Side-chain changes in a minibinder against a DksA C4-type domain-containing protein

The target is a DksA C4-type domain-containing protein from Bacillales.

Target sequence: MNAMQEELFLELRQTQKEIENSLKNKQKPDWLTSILKEELADIDAALLKMKSGNFGLCEISGEFLPDDLLKIIPTLKSIKDSDDLEIYYKKPLH

Starting binder sequence: SGKWQNKVNAFAKLLENPAIAKSIDMLKSIIKTLIAILNRFENEVDALEKQGKSPENPEVRSASEFAQAALDAIKTAQALLKEQEAKQ

Co-folded model of the target and the binder:
Amino acid sequence: MNAMQEELFLELRQTQKEIENSLKNKQKPDWLTSILKEELADIDAALLKMKSGNFGLCEISGEFLPDDLLKIIPTLKSIKDSDDLEIYYKKPLH
Amino acid sequence: SGKWQNKVNAFAKLLENPAIAKSIDMLKSIIKTLIAILNRFENEVDALEKQGKSPENPEVRSASEFAQAALDAIKTAQALLKEQEAKQ
């Protein structure tokens, strides 16, 4: 793992622990509980990708997602649903 | 602490990007992540109040202000998402 991934790995582990603790110790509306459980599943998936060497690959295209987005949303899985977003982040440099 | 405040600011800036604002997948991911961050700041406020700190305490005010900023970003993202979904 590179330095960016090591930092994100620690962030995801910390976030995982905080969500798990919050779900155990505090009553929440069902809609919030559902969203937090989805986030936990997404965190687990991102951590697994880091361990298997697949972190940052778009699940639709197989190309790397932009580092700028991954630093903000390390659980991001794809950008396929927006043609404008793909053009903006995947502009040819050549 | 400072790390999460920087993230909320980054999300607010990200939502100003037209390519992001038009992406249903990105908006859904942003909303989900911001809700987890809002939950974190609300838990911080609760913990501080259990320590006997008042709403006027600087730490409580700071955490409450960042919770409000996360909530504002969520509302912005939700409005954008509703607009994009109406086009389908």

Every structure and binding outcome here is computed, and none has been measured.

Trial 1 makes L14V in the binder's first helix, and predicted affinity decreases. Leucine rests against the target's L69 and I72, whereas the shorter valine only grazes target I72 and Y89. Binder K7 also loses its packing against I72. A few contacts appear elsewhere, but they apparently fail to make up for the reduced reach into this hydrophobic patch. The starting design remains the incumbent.

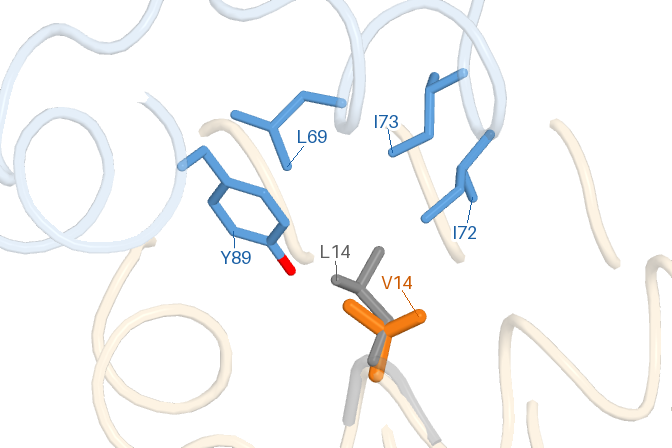
L14V beside target L69, I72, I73 and Y89, with the old side chain in gray, the new one in orange and target residues in blue. Only one of the repeated predictions is pictured each time, with dashes for its possible hydrogen bonds; the text counts only contacts that most of the models share.

Trial 2, N39D in the third helix, ranks higher. Aspartate keeps the asparagine's hydrogen bond to target S22 and its contact with target L36, and adds a salt bridge to target K28. Elsewhere, binder T33 gains a hydrogen bond to target E39, while binder R40 loses one to target T15. The likely benefit is a complementary charge added with almost no change in shape. N39D is carried forward.

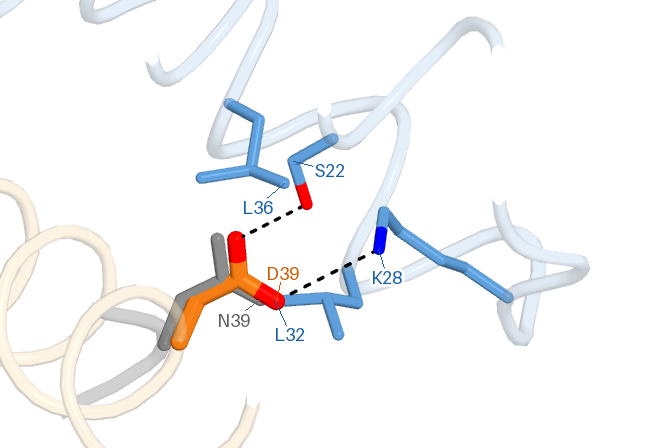
N39D with target S22, K28, L32 and L36.

Trial 3 puts D25P into the third helix, and the ranking is about the same. Aspartate lies close to target D81, a like charge, and hydrogen bonds to it through the binder backbone. Proline still touches D81 and removes the repulsion, but it has no backbone NH, and the hydrogen bond disappears. The two effects may cancel. The incumbent keeps D25.

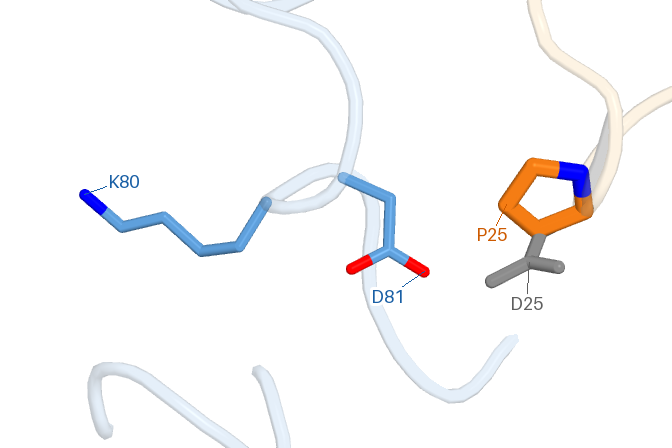
D25P with target K80 and D81.

Trial 4 tries N17W in the loop after the first helix, and the variant is predicted to bind worse. Asparagine only brushes target Y88, while tryptophan lies against target K91. Binder I30 picks up target I73, but binder I20 loses target L85. Accommodating the bulky ring may disturb the neighboring hydrophobic packing, and N17 stays.

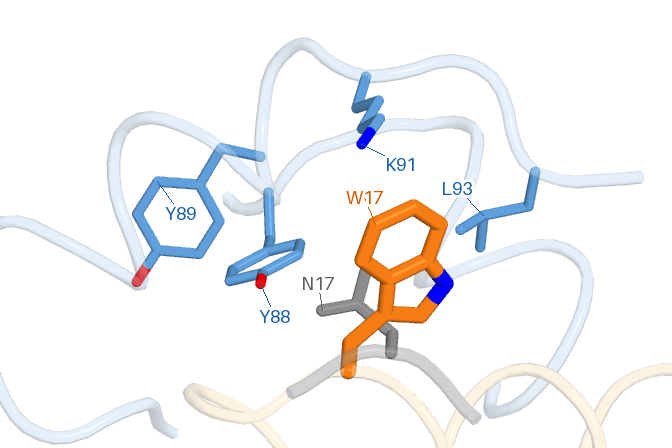
N17W with target Y88, Y89, K91 and L93.

Trial 5, A19G in the second helix, leaves predicted affinity essentially unchanged. The alanine methyl sits against target D84 and L85, which glycine hardly reaches. That small contact seems to contribute little, and the change is not kept.

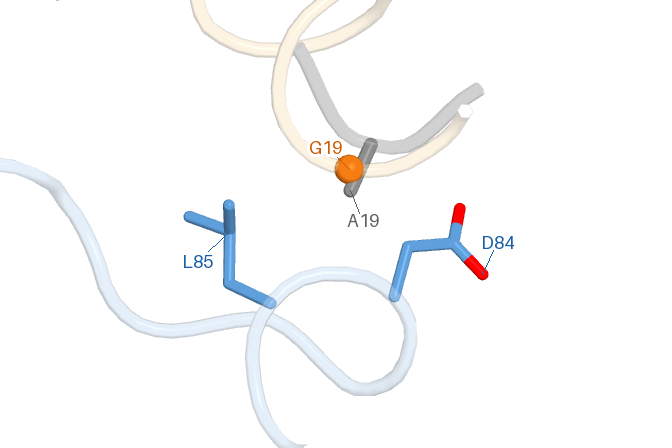
A19G with target D84 and L85.

Trial 6 makes F11Y in the first helix and ranks lower. Both rings contact target I72 and I73, and tyrosine adds a hydrogen bond to the I72 backbone. Binder L14 and I30 gain contact with I73, while binder I20 loses target L85. The contacts do not clearly explain the drop, though stripping water from a hydroxyl at a hydrophobic site can cost more than its hydrogen bond repays. F11 is retained.

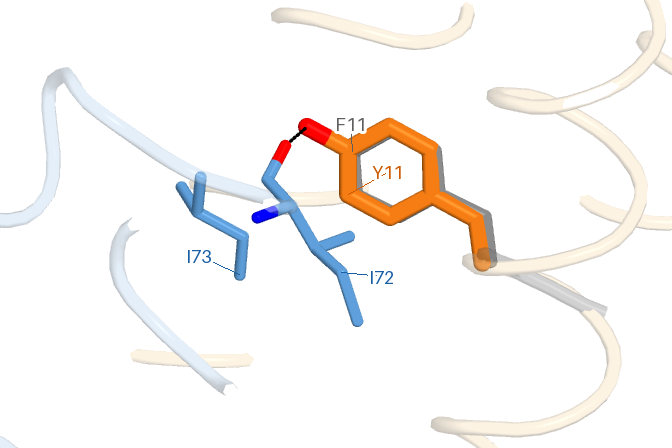
F11Y with target I72 and I73.

In trial 7, D39H in the third helix, predicted affinity decreases. Histidine preserves the hydrogen bond to target S22 and touches target L32 as well as L36, but the salt bridge to target K28 is gone. Binder T33 and N43 also lose hydrogen bonds, to target E39 and S22 respectively. Asparagine and histidine both bond to S22 and both rank below aspartate, which points to the negative charge as the useful feature. D39 stays.

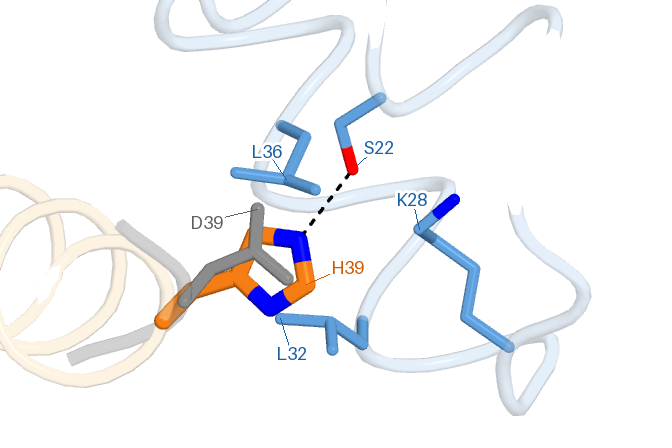
D39H with target S22, K28, L32 and L36.

Trial 8 introduces K32S in the third helix, and this design is predicted to bind worse. Lysine lies along target I35, E38 and E39 and forms salt bridges with target E38 and D42. Serine keeps only a glancing contact with I35, and the hydrogen bonds from binder T33 to target E39 and binder N43 to target K26 vanish. Leaving the acidic patch without a partner is a plausible cause, and the incumbent keeps its lysine.

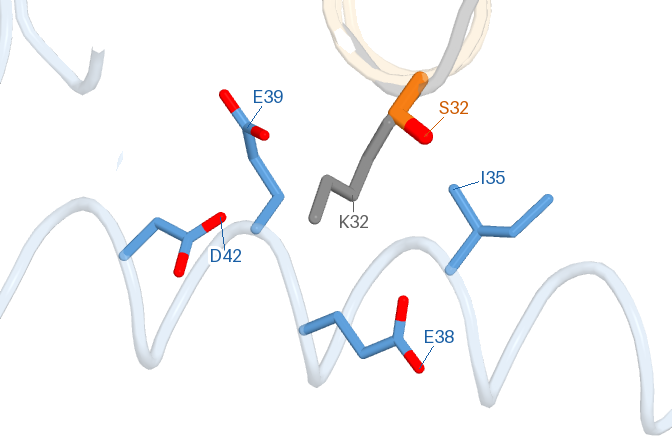
K32S with target I35, E38, E39 and D42.

Trial 9, I24K at the start of the third helix, ranks about level with the incumbent. Either residue only skims target D81, and lysine forms no salt bridge with it, so an opposite charge nearby does not guarantee a pairing. The bond from binder T33 to target E39 drops out without an evident penalty. I24 is retained.

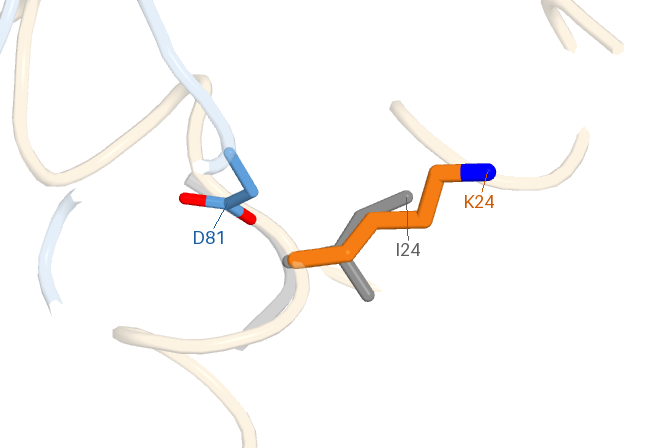
I24K with target D81.

Trial 10 makes I35A in the third helix, and predicted affinity increases. The binder's isoleucine contacts target W31 and I35, whereas alanine touches only the latter. Around it, binder I31 now meets target I35, binder L38 meets target L32, and the backbone of binder I24 bonds to target D81. The first helix gives up some contacts with target L69, K71 and I72. A reasonable reading is that the smaller side chain, which also suits a helix well, lets the third helix settle more snugly. I35A joins N39D in the incumbent.

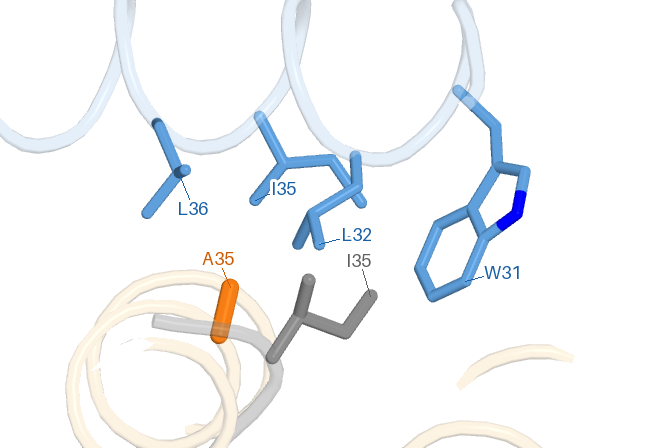
Binder change I35A with target W31, L32, I35 and L36.

Trial 11, D46N farther along the third helix, makes no appreciable difference to the ranking. Aspartate forms a salt bridge with target K26, and asparagine has no lasting contact with the target. This charge pair appears dispensable, unlike the one at binder position 39. The incumbent is unchanged.

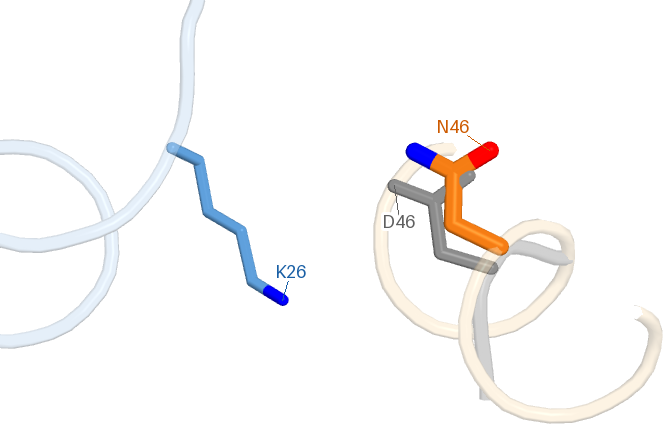
D46N with target K26.

Trial 12 repeats K32S, now alongside I35A, and predicted affinity holds about steady. In this incumbent, lysine contacts target I35, E38, E39 and D42 but forms a salt bridge only with D42. Serine this time touches and hydrogen bonds to target E39. Having less to lose and a replacement bond to make may explain the contrast with trial 8: a change's effect can depend on its neighbors. K32 stays.

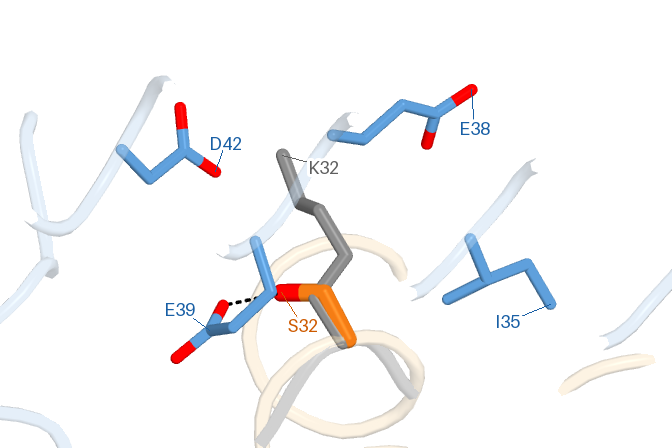
K32S in the design carrying I35A, with target I35, E38, E39 and D42.

Trial 13 tries K32R and is predicted to bind about as well as the incumbent. Arginine covers the same target residues as lysine and pairs with target E38 in addition to D42. The extra salt bridge brings no clear gain, perhaps because water competes well for these charges, and it is not adopted.

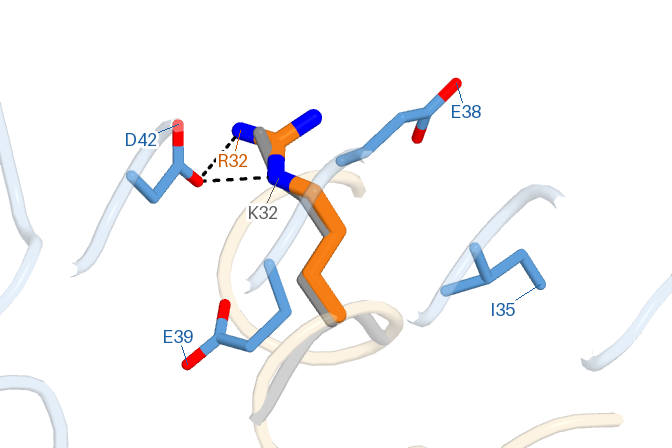
K32R with target I35, E38, E39 and D42.

With D25H in trial 14, the ranking stays about where it is. Histidine keeps the backbone hydrogen bond and packing with target D81, removes the like charge and reaches target S78, while binder M26 gains target I79. Together with the proline result, this suggests that repulsion from D81 costs little. D25 remains.

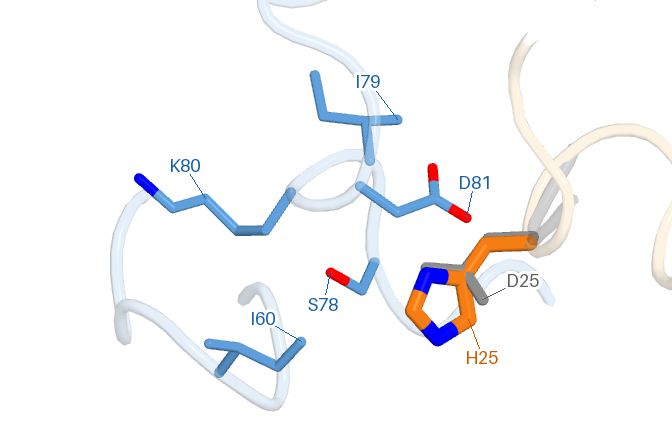
D25H with target S78, I79, K80 and D81.

Trial 15 makes L71I in the fourth helix, with no real shift in predicted affinity. Leucine leans on target W31, and isoleucine makes no consistent target contact. Binder I74 takes up contact with W31, which may compensate, although binder N43 loses its bond to target S22. The incumbent keeps L71.

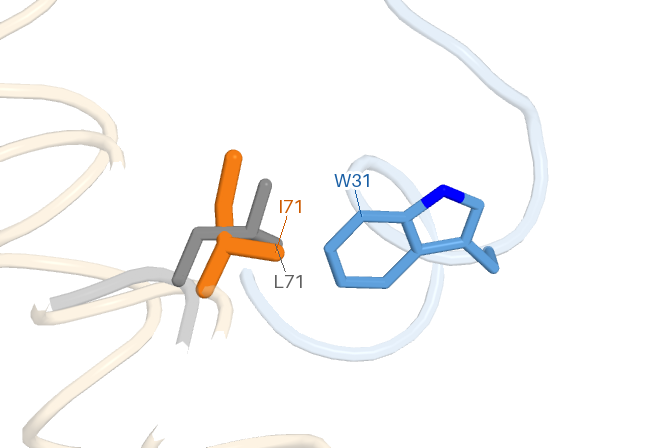
L71I with target W31.

Trial 16, L14F in the first helix, ranks about even. Leucine in this incumbent touches only target I72. Phenylalanine reaches target L69 too, and binder M26 gains target I73 and I79. Given the earlier valine result, the site seems to need a leucine's reach without rewarding further bulk. L14 stays.

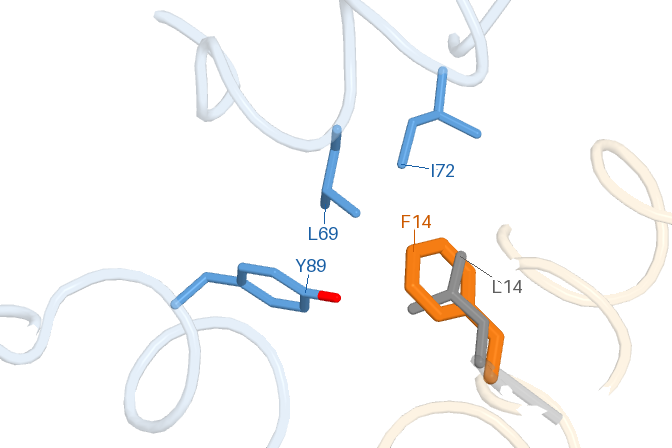
L14F with target L69, I72 and Y89.

Trial 17 makes E42Q in the third helix, and predicted binding is much the same. Glutamate and glutamine each make only marginal contact with target L32, so the charge seems to have little role at the interface. The change is not kept.

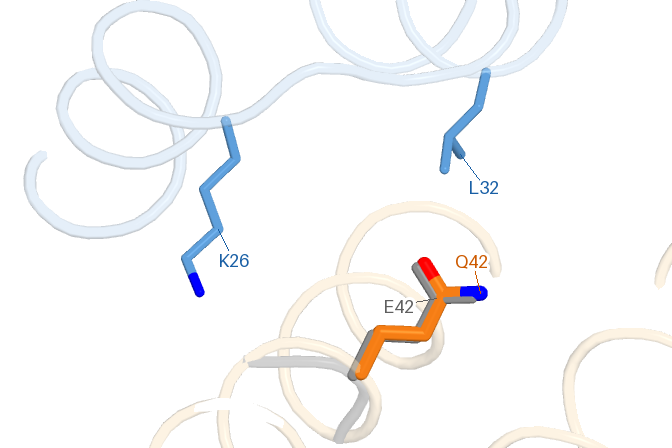
E42Q with target K26 and L32.

The best design overall is the one from trial 10, carrying N39D/I35A. It ranks far higher than the start, and its interface is predicted with confidence.

Final binder sequence: SGKWQNKVNAFAKLLENPAIAKSIDMLKSIIKTLAAILDRFENEVDALEKQGKSPENPEVRSASEFAQAALDAIKTAQALLKEQEAKQ

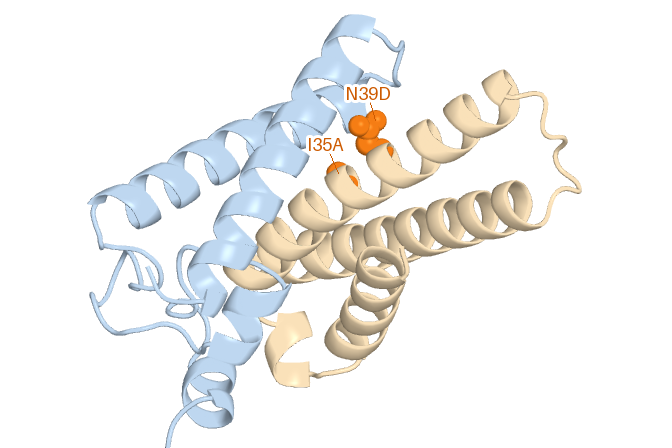
The final complex, with the target in pale blue, the binder in pale orange and the side chains changed by N39D/I35A as orange spheres.

The predictions favor a binder whose third helix fits closely along the target. At binder position 39 they prefer aspartate, which bonds to target S22 and pairs with K28, over asparagine or histidine. At position 35 they prefer alanine to isoleucine, with the flanking binder residues I31 and L38 packing against target I35 and L32. Binder position 32 faces the target's acidic E38, E39 and D42, where lysine and arginine do about equally well; serine keeps pace only in the design carrying A35.

In the first helix, the models favor hydrophobic side chains against the target patch around I72: phenylalanine at position 11, and leucine or phenylalanine at 14. The modelled interface also places binder M26 against target L69, L76 and L85, and pairs binder K7, K22 and R40 with target E11, D84 and E18 respectively, though no trial tests those positions.

The changes tried at binder positions 19, 24, 25, 42, 46 and 71 make little predicted difference, and an added contact alone is a poor guide to a higher rank. What the predictions disfavor is tyrosine at 11, a short valine at 14, tryptophan in the loop at 17, a bulky isoleucine at 35 and loss of the negative charge at 39.